Client: The target is a bAvd-like domain-containing protein from Chloroflexota, possibly just one domain of it. Its site is mostly helical, with a little loop.

Target sequence: MRASSEYIIFPKTHDLVLWLMQTTQHFPRSQRFVMAKRVQDAALDFHDTLIAARKAPAAERERALLRADVALETLRLHLRLCQELHLLTGPQYSHVSALVVEVGKLLGAWRQGKGRRPEVQDHQVTAT

Starting nanobody: EVQLVESGGGLVQAGGSLRLSCVASGIDIRNKFMAWYRQPPGNERDWVATIGLISTYYADSVKGRFTVSRDNAKNTLYLQMNSLEPEDTATYYCWDNLNMIWGQGTLVTVSS

Consultant: Numbering is sequential along each chain. All structures and outcomes here are computed, with no experimental check. Mutated residues belong to the binder; the partners they touch belong to the target.

Client: What about Leu53→Pro/Asn97→Gly/Met100→Glu? In CDR2, Leu53 contacts Leu18 and Asp15. In CDR3, Asn97 touches Trp19 and hydrogen-bonds to Thr23, while Met100 grazes His26 and Gln92.

Consultant: The modelled interface improves, making this the template, the best design so far. Pro53 makes little contact, Gly97's backbone bonds to Gln92, and Glu100 bonds to Thr89. These polar links may help, though no mutation is isolated.

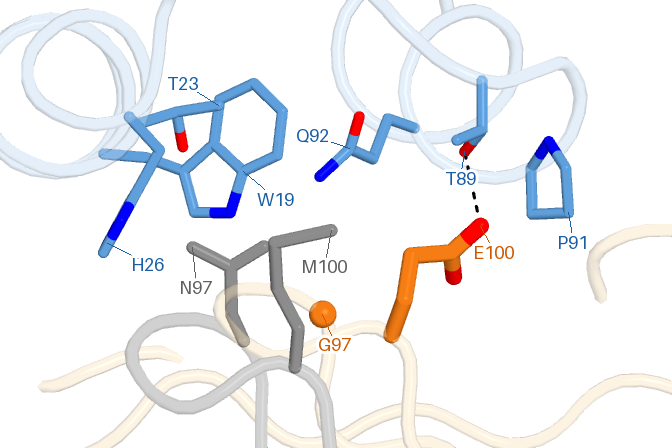
Met100→Glu/Asn97→Gly near target Thr89 and Gln92, with old side chains gray, new ones orange and target residues blue. The close-ups each come from a single predicted structure, whose polar contacts are dashed; a bond that most other predictions lack is treated as absent in the text.

Client: And Ile54→Phe/Glu100→Asn? Ile54 lies against Pro11, His14 and Asp15; Glu100 holds Thr89 and Gln92.

Consultant: The prediction is essentially unchanged, so the template stays. Phe54 keeps the same partners. Asn100 only brushes Thr89, but a new bond from binder Ser55 to Lys12 may compensate.

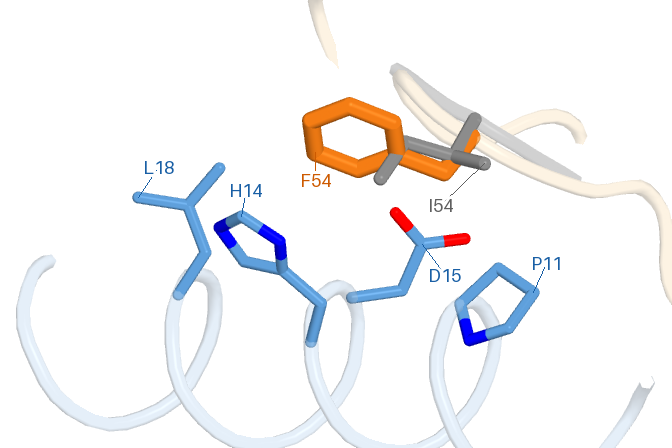
Ile54→Phe beside target Pro11, His14 and Asp15.

Client: Ser55→His/Trp95→Leu? Ser55's backbone bonds to Asp15, and CDR3's Trp95 covers Pro91, Gln92 and target His95.

Consultant: The calculation strongly disfavors the pair. No reliable binding arrangement emerges, so contacts cannot assign blame.

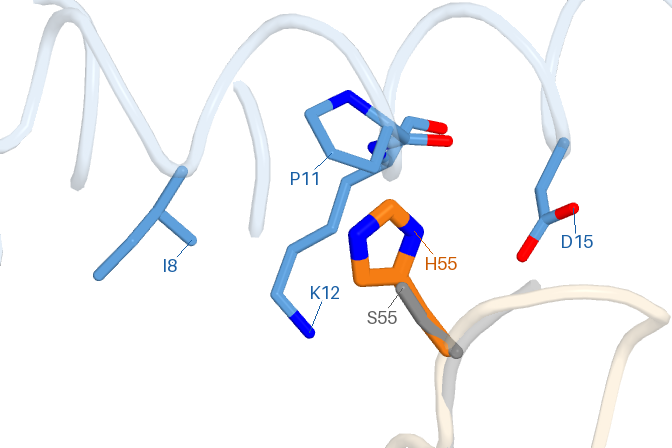
Ser55→His, overlaid on the earlier pose near target Lys12 and Asp15.

Client: Phe33→Lys/Glu100→Tyr? CDR1's Phe33 rests on Asp15, Leu18 and Trp19, and Glu100 bonds to Thr89.

Consultant: Strongly disfavored, with the binder's placement left uncertain. Lysine may suit that largely hydrophobic patch poorly, but either mutation could be responsible.

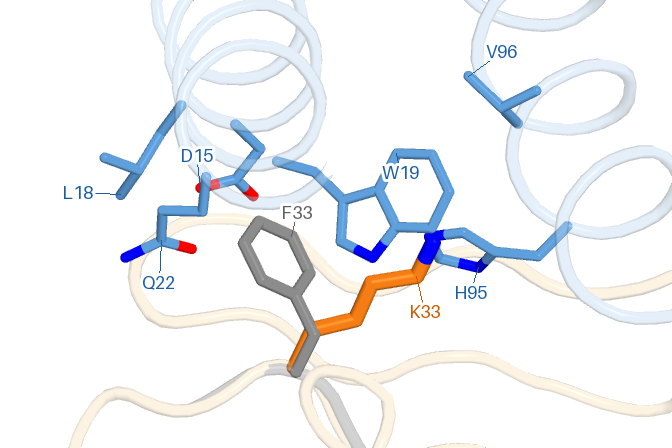
Phe33→Lys, overlaid on the earlier pose near target Leu18 and Trp19.

Client: Ile54→His/Ser55→Ala? Both old residues bond to Asp15 through their backbones, and Ile54 also meets Pro11 and His14.

Consultant: The modelled interface improves, and both enter the template. His54 retains the packing and adds a side-chain hydrogen bond to Asp15; Ala55 leans on Lys12. A donor beside an acid plausibly helps, although the two share the credit.

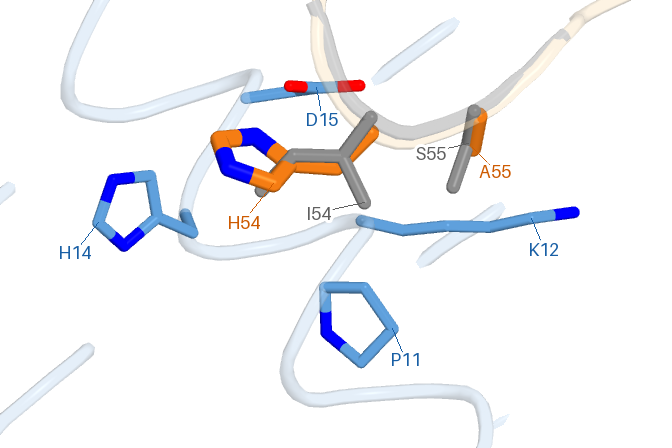
Ile54→His/Ser55→Ala near target Pro11, Lys12, His14 and Asp15.

Client: Trp95→Leu alone, where the indole spans Pro91, Gln92 and target His95?

Consultant: The modelled interface deteriorates sharply. Leu95 finds no lasting partner, and binder Tyr37 loses its bond to Ser94. Leucine probably lacks the reach and flat surface needed here.

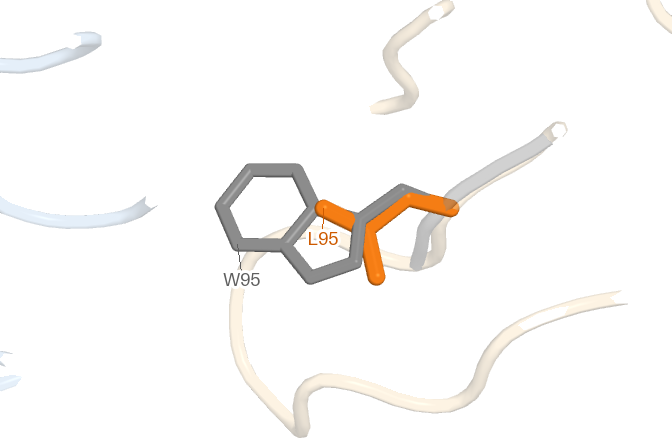
Trp95→Leu, with the old binder overlaid on the new pose and no target residue near enough to draw.

Client: His54→Leu/Glu100→Gln? Their present side chains bond to Asp15 and Thr89, respectively.

Consultant: The calculation strongly disfavors this and yields no dependable pose. Leucine cannot make histidine's side-chain bond, but neither could the earlier isoleucine or phenylalanine, so the size of the drop is unexplained.

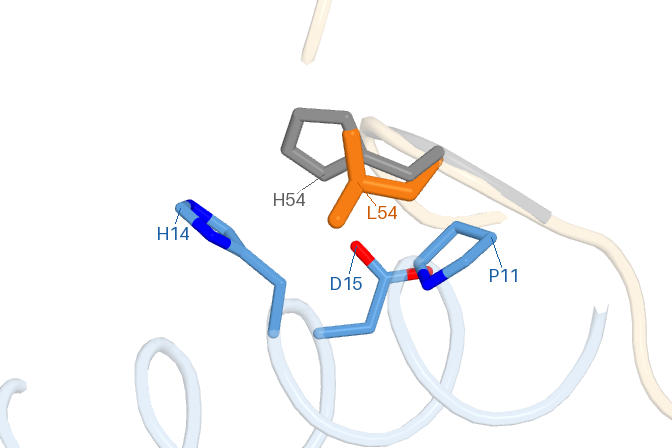
His54→Leu, overlaid on the earlier pose near target Pro11, His14 and Asp15.

Client: Tyr57→Phe? This CDR2 tyrosine touches Lys12 and Leu99 and hydrogen-bonds to Asp15.

Consultant: It is favored by the calculation and joins the template. Phe57 gives up that bond but keeps the packing and reaches Glu102. The backbones of binder Thr56 and Tyr58 gain bonds to Lys12 and Glu102, respectively. Removing the hydroxyl may let the loop settle closer.

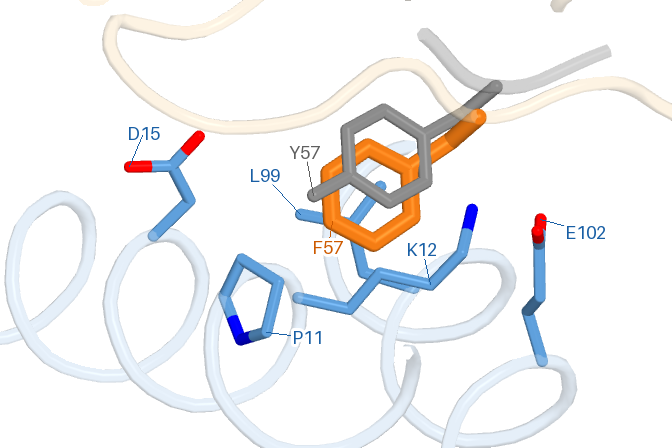
Tyr57→Phe among target Lys12, Asp15, Leu99 and Glu102.

Client: Phe33→Trp/Pro53→Asn? Both old residues touch Leu18, and Phe33 also meets Asp15 and Trp19.

Consultant: The modelled interface deteriorates greatly. Trp33 bonds to Asp15's backbone and extends to Gln22; Asn53 trades Leu18 for a backbone bond to Asp15. Extra bulk or lost proline rigidity might matter, but the contacts give no clear explanation.

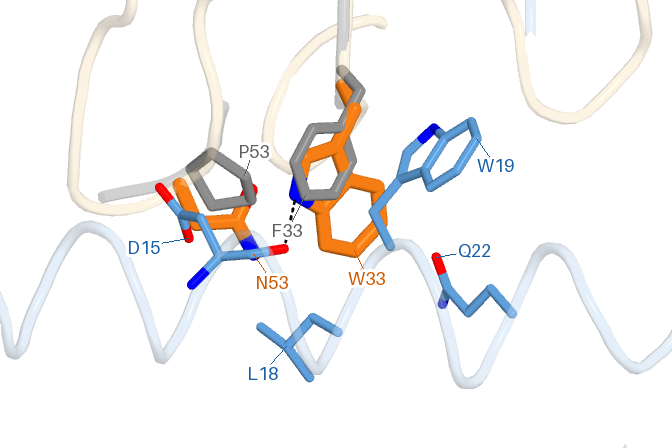
Phe33→Trp/Pro53→Asn near target Asp15, Leu18, Trp19 and Gln22.

Client: Trp95→His/Gly97→Asn? Trp95 lies across Pro91, Gln92 and target His95, while Gly97's backbone bonds to Gln92.

Consultant: That is heavily disfavored. The new histidine has no stable contact, Asn97 touches Trp19 instead of Gln92, and the binder's contacts with Ser94 and Glu102 disappear. Losing the large ring could suffice, judging from Trp95→Leu.

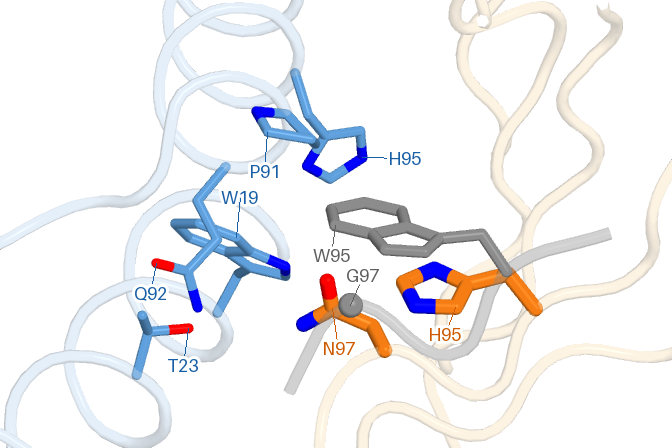
Trp95→His/Gly97→Asn near target Trp19, Pro91, Gln92 and His95.

Client: Glu100→Leu by itself? The glutamate bonds to Thr89 and touches Gln92.

Consultant: The modelled interface deteriorates. Leu100 keeps only Gln92, and binder Gly97 and Leu98 lose contacts too. A polar group seems preferable here, though the earlier asparagine candidate suggests the Thr89 bond is not indispensable.

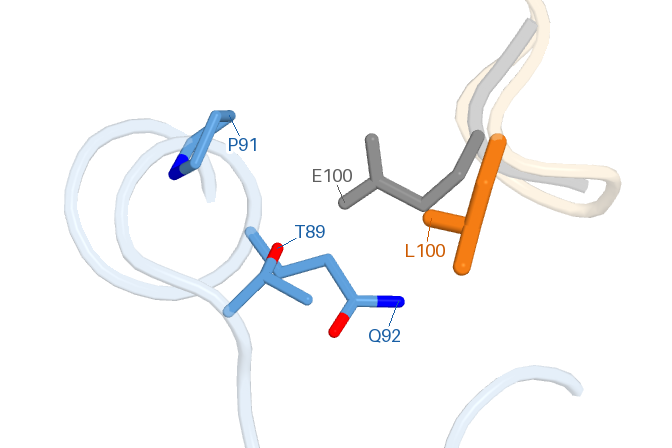
Glu100→Leu near target Thr89, Pro91 and Gln92.

Client: Tyr58→Arg, in CDR2? Tyr58 bonds to Glu102 through its backbone.

Consultant: The calculation is about neutral, and the template keeps tyrosine. Arg58 makes the same bond without adding a salt bridge, so the side chain probably matters little.

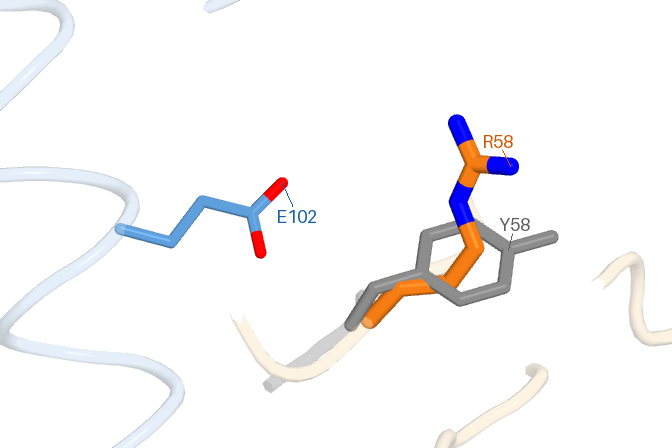
Tyr58→Arg beside target Glu102.

Client: Pro53→Leu/Leu98→Lys/Glu100→Met? Pro53 touches Leu18, CDR3's Leu98 sits against Trp19, Gln22 and Thr23, and Glu100 bonds to Thr89.

Consultant: A large deterioration is predicted. Leu53 bonds to Asp15 by its backbone, Lys98 has no persistent partner, and Met100 touches Thr89 without bonding. Binder Gly97 also releases Gln92, so CDR3's grip probably weakens at several points.

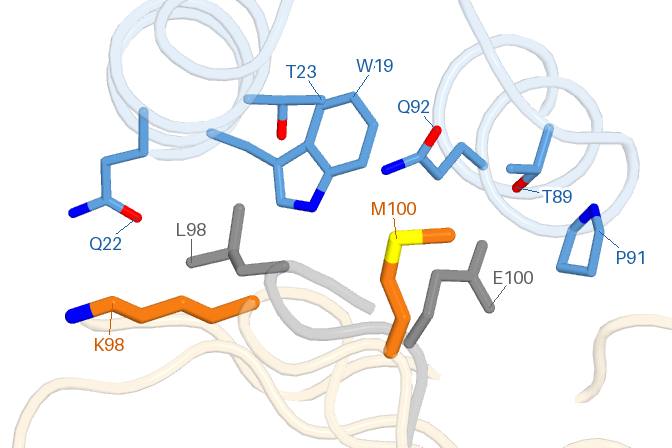
Glu100→Met/Leu98→Lys near target Trp19, Thr23 and Thr89.

Client: His54→Arg/Gly97→Glu/Glu100→Leu? The old residues bond to Asp15, Gln92 and Thr89, in that order.

Consultant: This is strongly disfavored, and no trustworthy pose forms. Glu100→Leu is already costly alone; what the other two add cannot be separated.

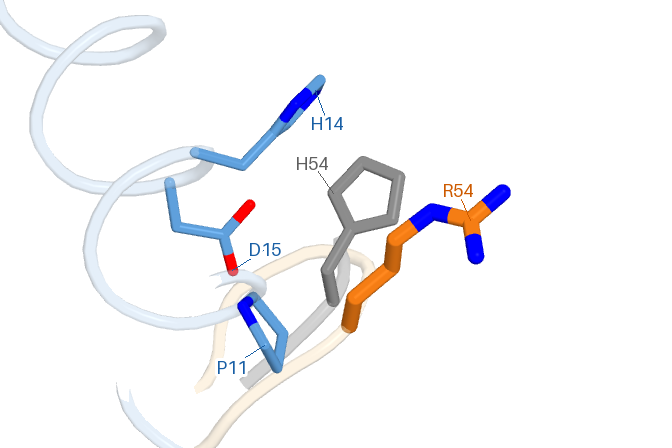
His54→Arg, overlaid on the earlier pose near target Pro11, His14 and Asp15.

Client: Just Leu98→Lys, at the contact with Trp19, Gln22 and Thr23?

Consultant: The calculation disfavors it. Lys98 abandons that patch and bonds to Gln92 through its backbone, while binder Gly97 switches from Gln92 to Trp19. A charged side chain likely substitutes poorly for leucine against the tryptophan.

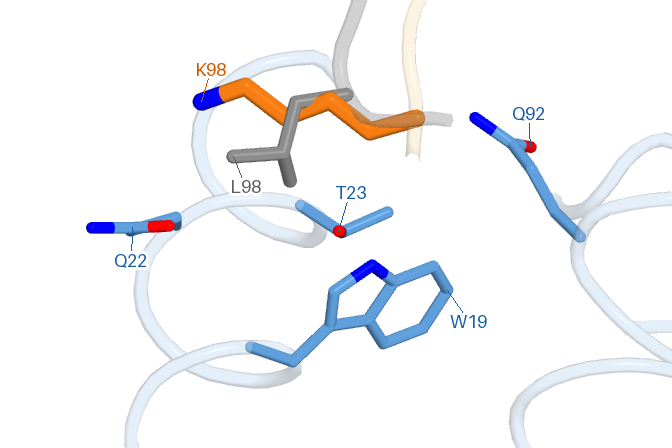
Leu98→Lys near target Trp19, Gln22, Thr23 and Gln92.

Client: Gly97→Ala? The glycine offers its backbone to Gln92.

Consultant: The modelled interface holds roughly level, and glycine stays. Ala97's backbone bonds to Trp19 instead, suggesting that a methyl fits and one bond can replace the other.

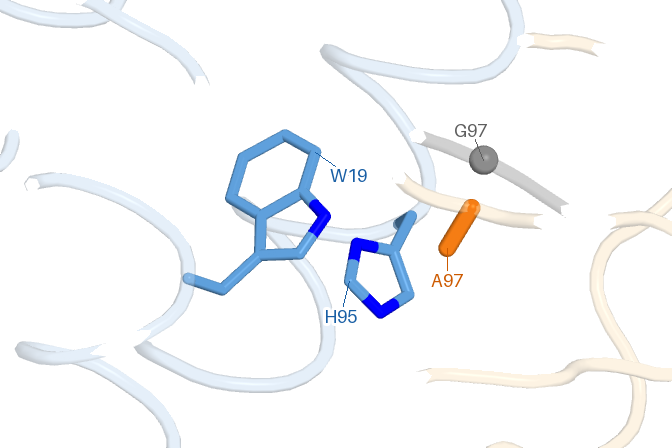
Gly97→Ala near target Trp19 and His95.

Client: Gly52→Arg/Thr56→Trp/Leu98→Ile? In CDR2, Gly52 skims Asp15 and Thr56's backbone bonds to Lys12. Leu98 meets Trp19, Gln22 and Thr23.

Consultant: The modelled interface deteriorates severely. Arg52 forms a salt bridge with Glu102 but approaches the similarly charged Lys12. Trp56 makes no consistent contact, and Ile98 trades Thr23 for a backbone bond to His26. Binder Tyr37, Trp47 and Thr50 all lose contacts, perhaps because added CDR2 bulk displaces that face.

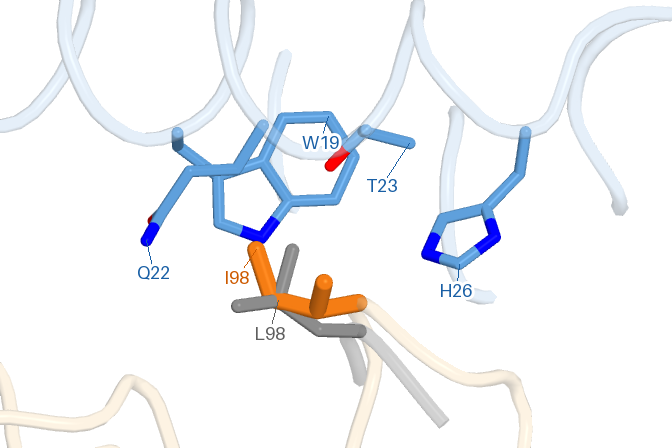
Leu98→Ile near target Trp19, Gln22, Thr23 and His26.

Client: Ala55→Tyr? Ala55 nestles against Pro11 and Lys12, with a backbone bond to Asp15.

Consultant: The calculation comes out heavily against it. Tyr55 keeps those partners and adds Ile8, while binder Tyr58 loses its Glu102 bond. The ring may nudge the loop, though the contacts hardly explain so large a drop.

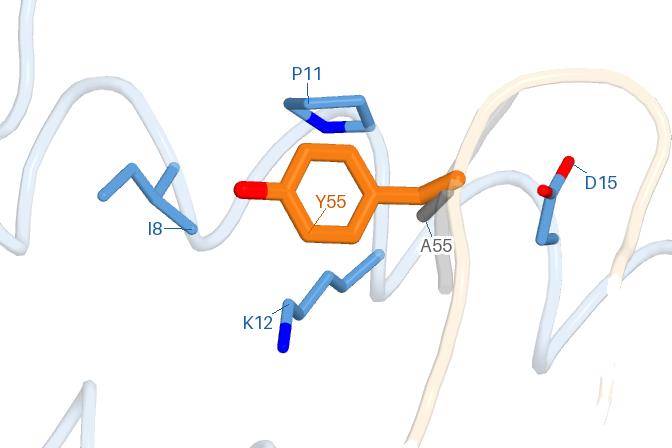
Ala55→Tyr near target Ile8, Pro11, Lys12 and Asp15.

Client: Which design comes out best overall?

Consultant: The template carrying Leu53→Pro/Ile54→His/Ser55→Ala/Tyr57→Phe/Asn97→Gly/Met100→Glu. The calculation favors it far above the start and models its interface confidently.

Its sequence: EVQLVESGGGLVQAGGSLRLSCVASGIDIRNKFMAWYRQPPGNERDWVATIGPHATFYADSVKGRFTVSRDNAKNTLYLQMNSLEPEDTATYYCWDGLNEIWGQGTLVTVSS

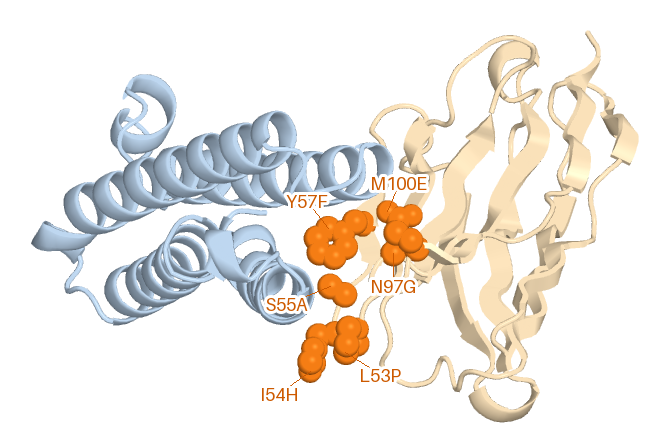
The whole final complex, with the target pale blue, the binder pale orange and side chains differing from the start as orange spheres.

Client: What does this target want from a binder?

Consultant: The predictions favor a CDR2 fitted closely around target Asp15, with backbone bonds to that acid, Lys12 and Glu102. In the binder, they favor a hydrogen-bonding ring at 54, a small residue at 55 and phenylalanine at 57, while 58 tolerates arginine. Phe33 and Pro53 cover target Leu18, though neither is assessed alone.

In CDR3, they favor tryptophan at 95 against target Pro91, Gln92 and His95, glycine or alanine at 97, leucine at 98 against target Trp19, and glutamate at 100 by target Thr89. Binder Tyr37, Trp47 and Thr50 support the interface, and Asp60 pairs with target Lys105.

They argue against shrinking the binder's Trp95, adding bulk at 55, or placing lysine at 98 or leucine at 100. An extra bond or salt bridge is no assurance of a better predicted fit.